The target is a DUF1573 domain-containing protein from Bacteroidota.

Target sequence: MKKLISSTIAALVMVAMSFNSFAQNEPIQSGAKITFLEDTYDYGEVKYGGDGYCTFIFENTGNEPLVLGAVKGSCSCTVPEWPKAPIAPGETGVLKVKYNTQKAGAINKSVTVNSNAINTPVKVVRIMGNVLPKPVSGAPVSTSGAPVK

Starting minibinder sequence: SEEIKEILYKIYQENMKIAQLQYRQQLKDIYRQYQEARRKQGGEKRKNRDLEKQAERDMKKAKRNHKIQHIIITLLFILALLLQ

Here is the predicted structure of the unmutated complex.
Amino acid sequence: MKKLISSTIAALVMVAMSFNSFAQNEPIQSGAKITFLEDTYDYGEVKYGGDGYCTFIFENTGNEPLVLGAVKGSCSCTVPEWPKAPIAPGETGVLKVKYNTQKAGAINKSVTVNSNAINTPVKVVRIMGNVLPKPVSGAPVSTSGAPVK
Amino acid sequence: SEEIKEILYKIYQENMKIAQLQYRQQLKDIYRQYQEARRKQGGEKRKNRDLEKQAERDMKKAKRNHKIQHIIITLLFILALLLQ
């Protein structure tokens, strides 16, 4: 009996030791937490009038339902769309953002996300990039993956 | 014994935490690949939508595999308790 129990404990300990580098203590905190997979989206260079949509994916890394409150862009050119329903622990949500690409020039804007999260109740994510100048003569410059601006 | 059950539960909790961290890293990798592919493409809406759908499929697959991993970890924990 003791030998079987000891062998079971030894096997489970060996499995746990294989993951030993991840077994760090954190304070236990009850509540929702919001963690964005990335805090920044870089459009790169976008054609004038091109696709201004992007997405930010976030996870509820807490142990209570995550509820988004006010979500606001830094300008009228940056329009967010977000889930209104609660997001369960361990689940993900999507923040969609539309940038107005009818304005040439640099993109450097932000979206402020309010929520009941205890880690960052006010979270800021950023969009960056550049909208190319308006094309002359209206000729479209869209080709099948050719390196043409 | 209650001491052994507490140790087994601790191991279960650590394995579940590790699985969640691995899943999160998988999601980050999929999202970064999507962002880079979209940026290189220069903003064509149809191609962007195709890339988004591919990323959604990959994330659904990662979520399914993550759920399977949770089931396996839970079953191993239950088995260890029954052997006690």

All structures and outcomes below are computed predictions, and none has been tested by experiment.

## Design 1: Arg32Asp

Arg32, in the binder's first helix, lies against target Glu38 and forms a salt bridge with it. When it becomes aspartate, predicted affinity decreases. The binder can no longer be placed reliably, probably because a short, negative side chain turns attraction to Glu38 into repulsion. The starting sequence remains the template, the best design so far and the basis for the next.

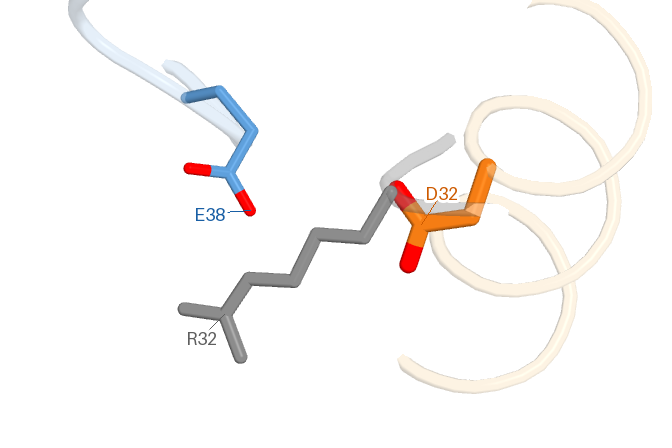
Arg32Asp is shown with the old side chain in gray, the new one in orange and target Glu38 in blue. Only one of the repeated predictions is pictured each time, with dashes for its possible hydrogen bonds; some don't hold up in repeat predictions, and the text doesn't count them.

## Design 2: Lys28Arg

Lys28, a turn earlier in the same helix, rests against target Leu37. With arginine here, predicted binding is stronger. The new residue hydrogen bonds to the backbone of Leu37, perhaps helped by arginine's longer reach and additional donor groups. Lys28Arg enters the template.

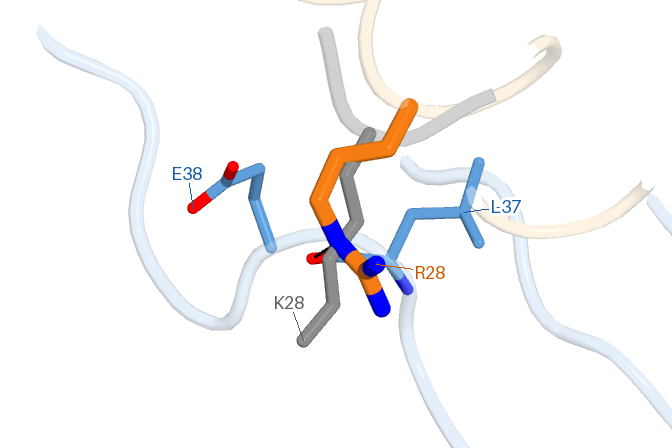
Lys28Arg is shown with target Leu37 and Glu38.

## Design 3: Ala19Asn and Gln41Ala

Both mutations fall in the first helix, at positions without steady target contact. The modelled interaction gets stronger, and both are kept. Neither new residue engages the target, but binder Gly42 gains a backbone hydrogen bond with the backbone of target Lys47, while binder Arg32 loses its packing against target Glu38. An adjustment where the helix meets the loop may be responsible, though neither mutation can be credited alone.

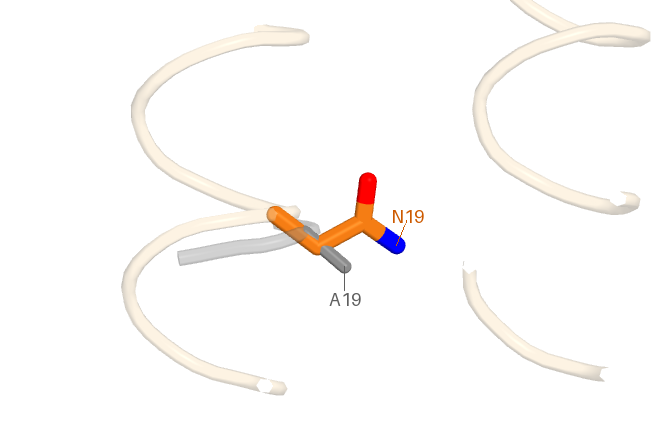
Ala19Asn is shown, with no target residue near enough to draw.

## Design 4: Glu14Gln

Glu14, in the first helix, has no persistent target contact in this template. Replacing it with its uncharged counterpart leaves predicted affinity about the same. The glutamine only brushes target Asn20, Ser21 and Phe22, suggesting that the charge matters little here. The template keeps Glu14.

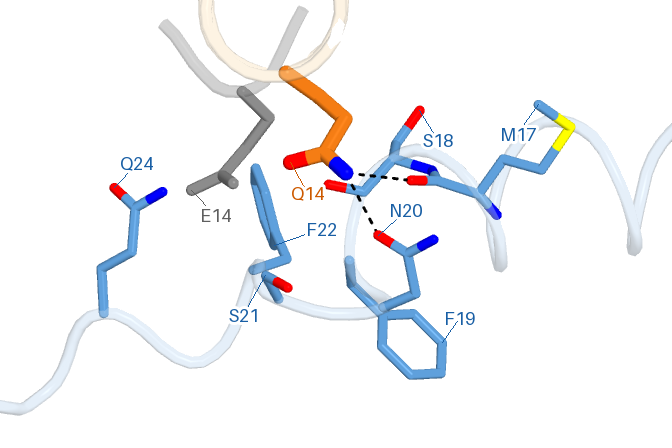
Glu14Gln is shown with nearby target residues, including Asn20, Ser21 and Phe22.

## Design 5: Asn48His

Asn48, in the binder's second helix, sits against target Asp51 and hydrogen bonds to it. Histidine makes predicted binding much weaker, and no dependable bound arrangement emerges. The larger ring probably cannot reproduce the geometry of the small amide beside the aspartate. Asn48 stays.

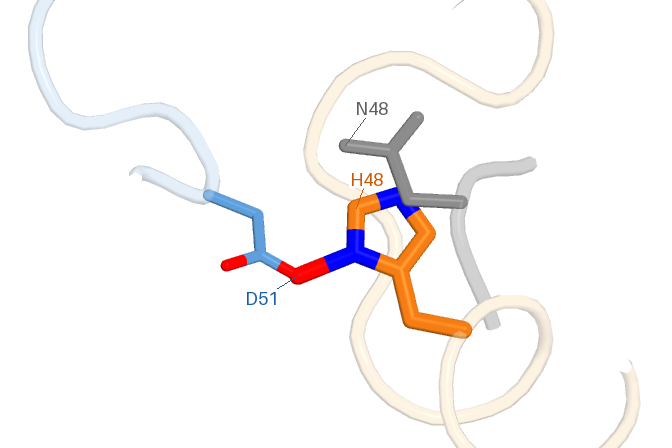
Asn48His is shown with target Asp51.

## Design 6: Ile4Met and Glu44Asp

Ile4, early in the first helix, makes no steady target contact, and Glu44, in the loop between the helices, grazes target Lys47. With both mutated, predicted affinity increases. Met4 still has no steady partner and Asp44 still only grazes Lys47, so these contacts do not explain the gain. The pair joins the template.

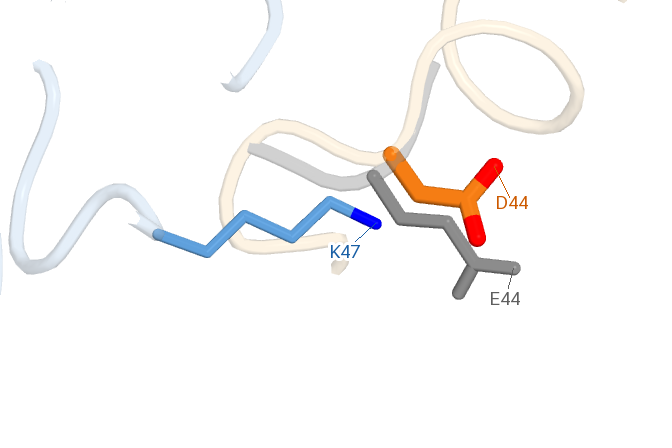
Glu44Asp is shown with target Lys47.

## Design 7: Glu14Gln and Gly43Leu

In the new template, Glu14 lies against target Phe22, and loop residue Gly43 forms a backbone-to-backbone hydrogen bond with target Asp51. The modelled interaction gets much weaker with these mutations, and they are discarded. The binder's position becomes uncertain. Glu14Gln has little effect in design 4, albeit on an earlier template, so suspicion falls on Gly43Leu. Glycine allows backbone angles and close approaches that are difficult for leucine.

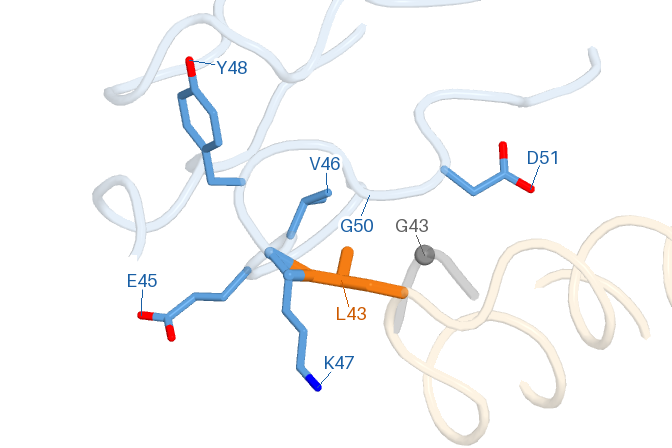
Gly43Leu is shown with target residues including Lys47, Gly50 and Asp51.

## Design 8: Arg38Pro and Arg39Asn

Late in the first helix, Arg38 forms a salt bridge with target Asp51 and hydrogen bonds to the backbone of target Tyr53. Its neighbor Arg39 lies along target Asp42, Tyr43 and Gly44. Predicted affinity decreases sharply when both are replaced, and the complex has no reliable structure. Lost positive charge and proline's tendency to break helices could each contribute. Both arginines are retained.

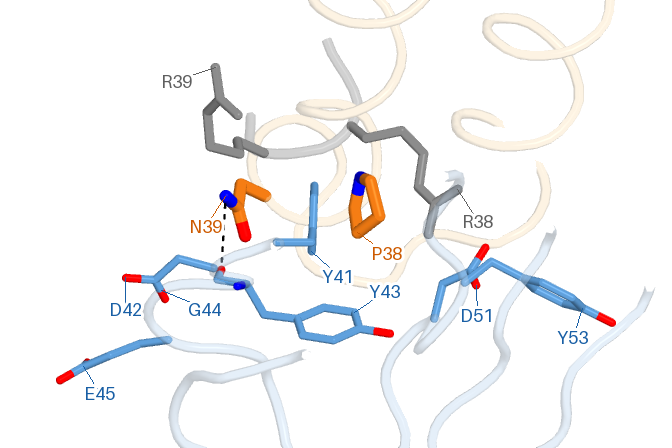
Arg38Pro and Arg39Asn are shown with target residues including Asp42, Tyr43, Gly44, Asp51 and Tyr53.

## Design 9: Leu27Ile

Leu27, in the first helix, makes only light contact with target Leu37 and Thr92. With its isomer isoleucine, predicted binding is far weaker. The binder shifts: Ile27 skims target Ile57, binder Ile18 meets target Asn20, and binder Glu52 forms a salt bridge with target Lys96. Isoleucine branches closer to the backbone, which may alter how the helix seats itself. The template keeps leucine.

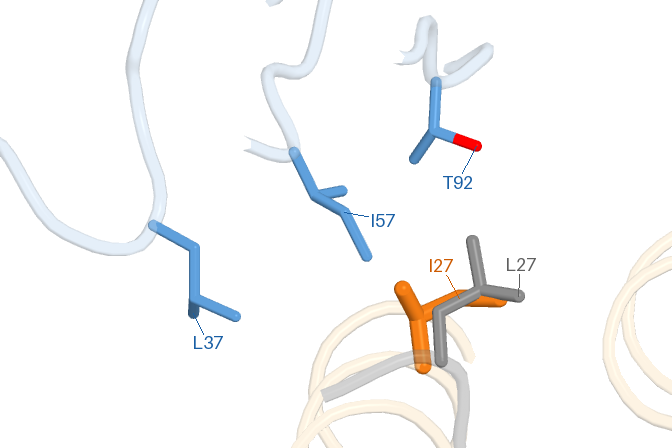
Leu27Ile is shown with target Leu37, Ile57 and Thr92.

## Design 10: Arg39Ser and Gly43Trp

Binder Arg39 covers the target from Asp42 to Gly44, and binder Gly43 bonds to the backbone of target Asp51. Shrinking the first and enlarging the second makes the modelled interaction much weaker, with no trustworthy placement of the binder. Serine may lack the length to pack here, and tryptophan may crowd or distort the loop, but the effects cannot be separated. Neither is adopted.

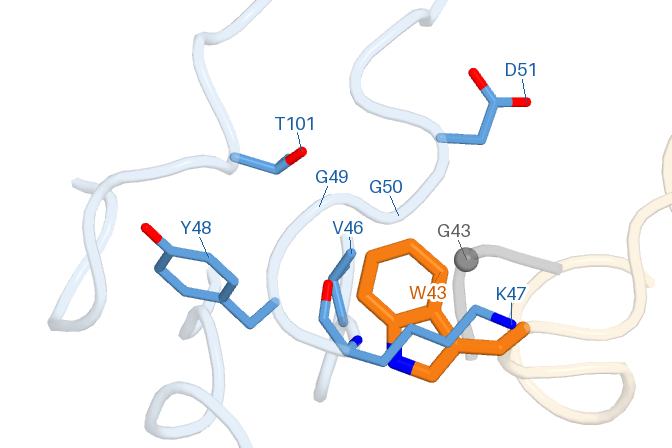
Gly43Trp, laid onto the template's pose, is shown with target residues including Lys47, Gly49 and Asp51.

## Design 11: Gln20Leu and Asn48Thr

Gln20, in the first helix, hydrogen bonds to target Glu59 and the backbone of target Gly90, while binder Asn48 bonds to target Asp51. Predicted affinity decreases greatly in the double mutant, whose bound position is unresolved. Leucine's side chain cannot form hydrogen bonds, and threonine's hydroxyl has less reach than asparagine's amide, so either could account for the loss. The template is unchanged.

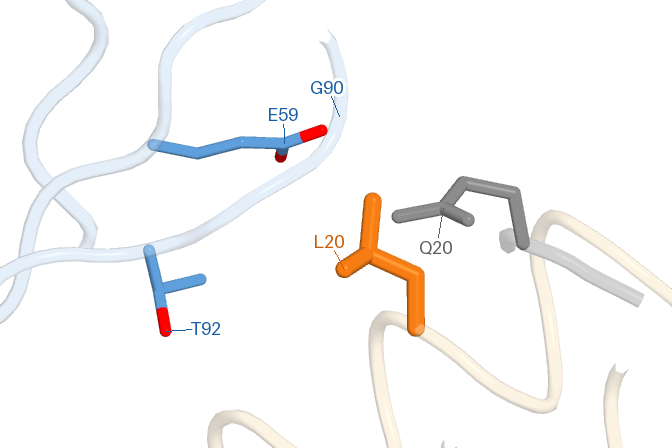
Gln20Leu is shown with target Glu59, Gly90 and Thr92.

## Design 12: Gly43Met and Met59Trp

Gly43 links the binder's loop to the backbone of target Asp51, and Met59, in the second helix, rests on target Ile57. With larger residues at both positions, predicted binding is much weaker, and the pair is dropped. No new contacts can be assigned with confidence. Even flexible methionine may not suit the loop, or tryptophan may be too bulky beside Ile57.

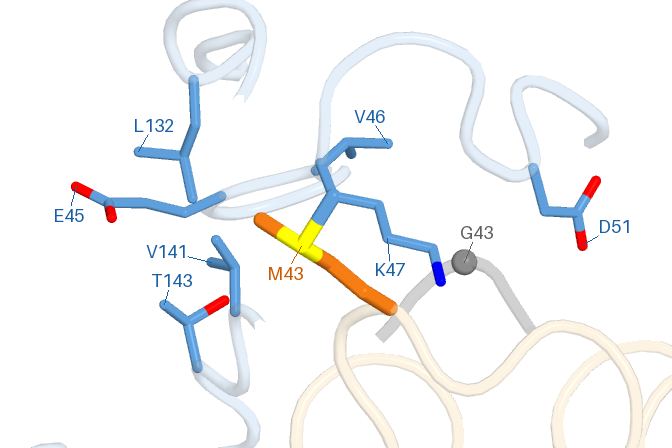
Gly43Met is shown with target residues including Glu45, Val46, Lys47 and Asp51.

## Design 13: Glu14Gln and Arg24Asp

Along the first helix, Glu14 contacts target Phe22 and Arg24 forms a salt bridge with target Glu59. The modelled interaction gets far weaker when both change. Gln14 only skims target Ser18, Ser21 and Ala23, while Asp24 brings a negative charge close to Glu59. Binder Gln20 loses its bond to target Gly90 and binder Arg39 its packing against target Asp42, although binder Glu52 gains a salt bridge with target Lys96. Given design 4, repulsion at position 24 is the likelier cause. Neither mutation is kept.

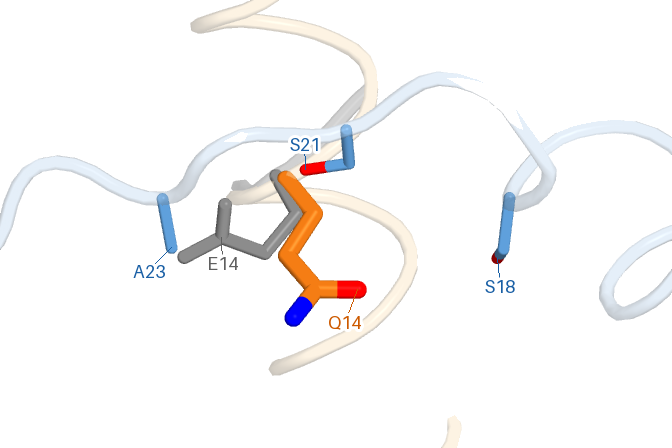
Glu14Gln is shown with target Ser18, Ser21 and Ala23, with the old binder laid onto the new pose.

## Design 14: Glu14Asp and Arg38Ile

This design shortens Glu14, beside target Phe22, and replaces Arg38, the partner of target Asp51 and Tyr53. Predicted affinity decreases steeply, and the binder finds no well-defined position. Isoleucine's side chain can supply neither the salt bridge nor the hydrogen bond of arginine, a plausible explanation, though this design does not isolate it. The template stands.

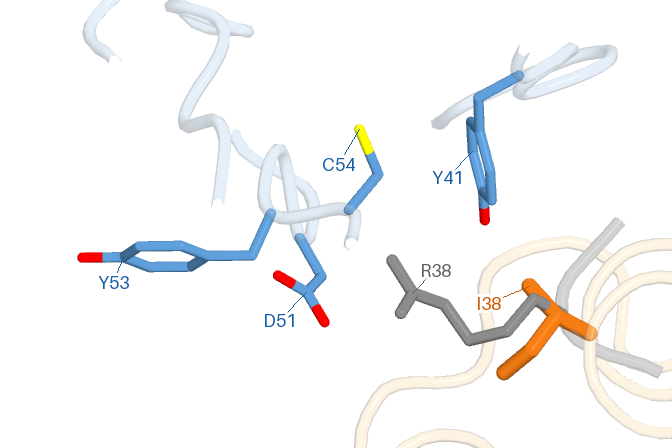
Arg38Ile, laid onto the template's pose, is shown with target Tyr41, Asp51, Tyr53 and Cys54.

## Design 15: Asp44Asn and Lys45Met

Loop residue Asp44 lightly touches target Lys47, and Lys45, at the start of the second helix, lies against target Asp51. With both charges removed, predicted binding is weaker. Asn44 has no steady contact, whereas Met45 preserves the packing against Asp51. Each original residue sits near an opposite charge, so lost electrostatic attraction may be the cause. Both originals remain.

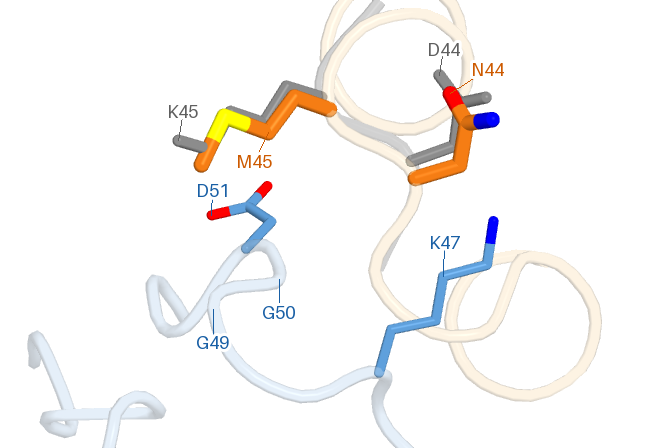
Asp44Asn and Lys45Met are shown with target Lys47, Gly49, Gly50 and Asp51.

## Design 16: Arg28Lys

In the current template, Arg28 leans against target Leu37. Restoring lysine leaves the modelled interaction essentially unchanged. The lysine makes glancing contact with target Leu37 and Glu38. Arginine's advantage in design 2 therefore seems to depend on context, and its backbone hydrogen bond is not evident in this template. Arg28 is retained.

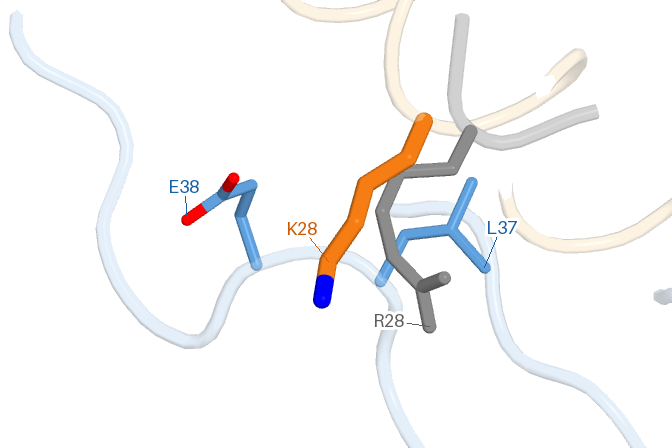
Arg28Lys is shown with target Leu37 and Glu38.

## Design 17: Gln35His and Lys45Asn

Gln35, in the first helix, sits against target Tyr41, and binder Lys45 against target Asp51. Mutating both makes predicted binding much weaker. The new residues keep the same partners, but the binder shifts. Its Arg39 trades packing for a salt bridge with target Asp42, and its Gly42 loses the backbone bond to target Lys47. Poorer seating of the loop may explain the result, with either mutation a possible cause. Both are set aside.

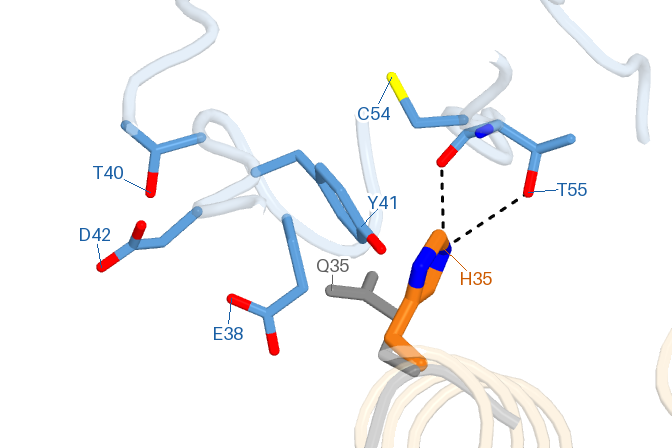
Gln35His is shown with target residues including Thr40, Tyr41 and Asp42.

## Design 18: Glu14Asp

Binder Glu14, which lies against target Phe22, is shortened to aspartate on its own. Predicted affinity hardly changes. Asp14 makes no lasting contact, suggesting that the Phe22 interaction is dispensable and that Arg38Ile drives the loss in design 14. The template keeps glutamate.

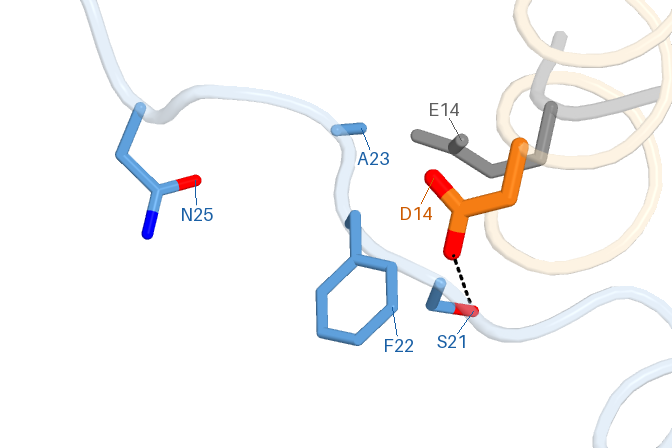
Glu14Asp is shown with target Ser21, Phe22, Ala23 and Asn25.

## What the predictions favor

The best overall is design 6, which carries Ile4Met, Ala19Asn, Lys28Arg, Gln41Ala and Glu44Asp. Its predicted binding is much stronger than that of the starting binder, and its interface is modelled with confidence.

Final sequence: SEEMKEILYKIYQENMKINQLQYRQQLRDIYRQYQEARRKAGGDKRKNRDLEKQAERDMKKAKRNHKIQHIIITLLFILALLLQ

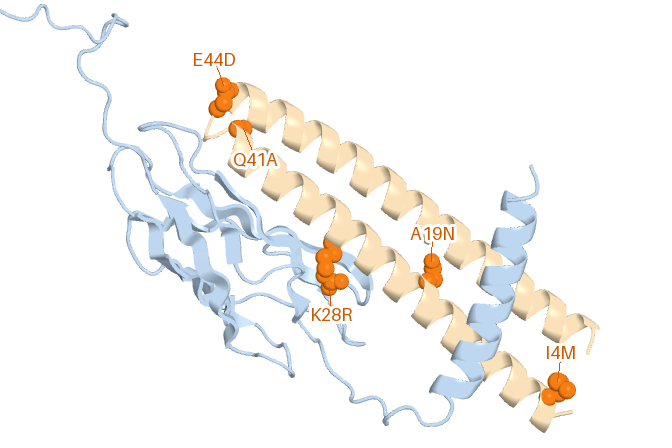
The final complex is shown with the target in pale blue, the binder in pale orange and the side chains that differ from the start as orange spheres.

The predictions favor a binder that meets this target's acidic residues with long, positive side chains. Binder Arg24, Arg32 and Arg38 pair with target Glu59, Glu38 and Asp51, respectively. Around Asp51, the favored binder also has a small amide at 48, lysine at 45 and glycines at 42 and 43, whose backbones bond to the target's. Every replacement of binder Gly43 accompanies a large predicted loss, though none is tested alone. The same caution applies to the binder's hydrogen-bonding Gln20 and to the packing of its Gln35, Arg39 and Met59.

Binder Tyr31 lies across target Glu38, Thr55 and Ile57, and binder Lys63 pairs with target Glu91, but neither is varied. Position 27 of the binder prefers leucine to isoleucine despite its light contact, whereas position 28 accepts arginine or lysine in the final template and position 14 tolerates conservative changes. Mutations with little direct contact can also raise predicted affinity. The changes to avoid are acidic residues facing target Glu38 or Glu59, loss of the binder's arginine at 38 or asparagine at 48, and probably added bulk at position 43 of its loop.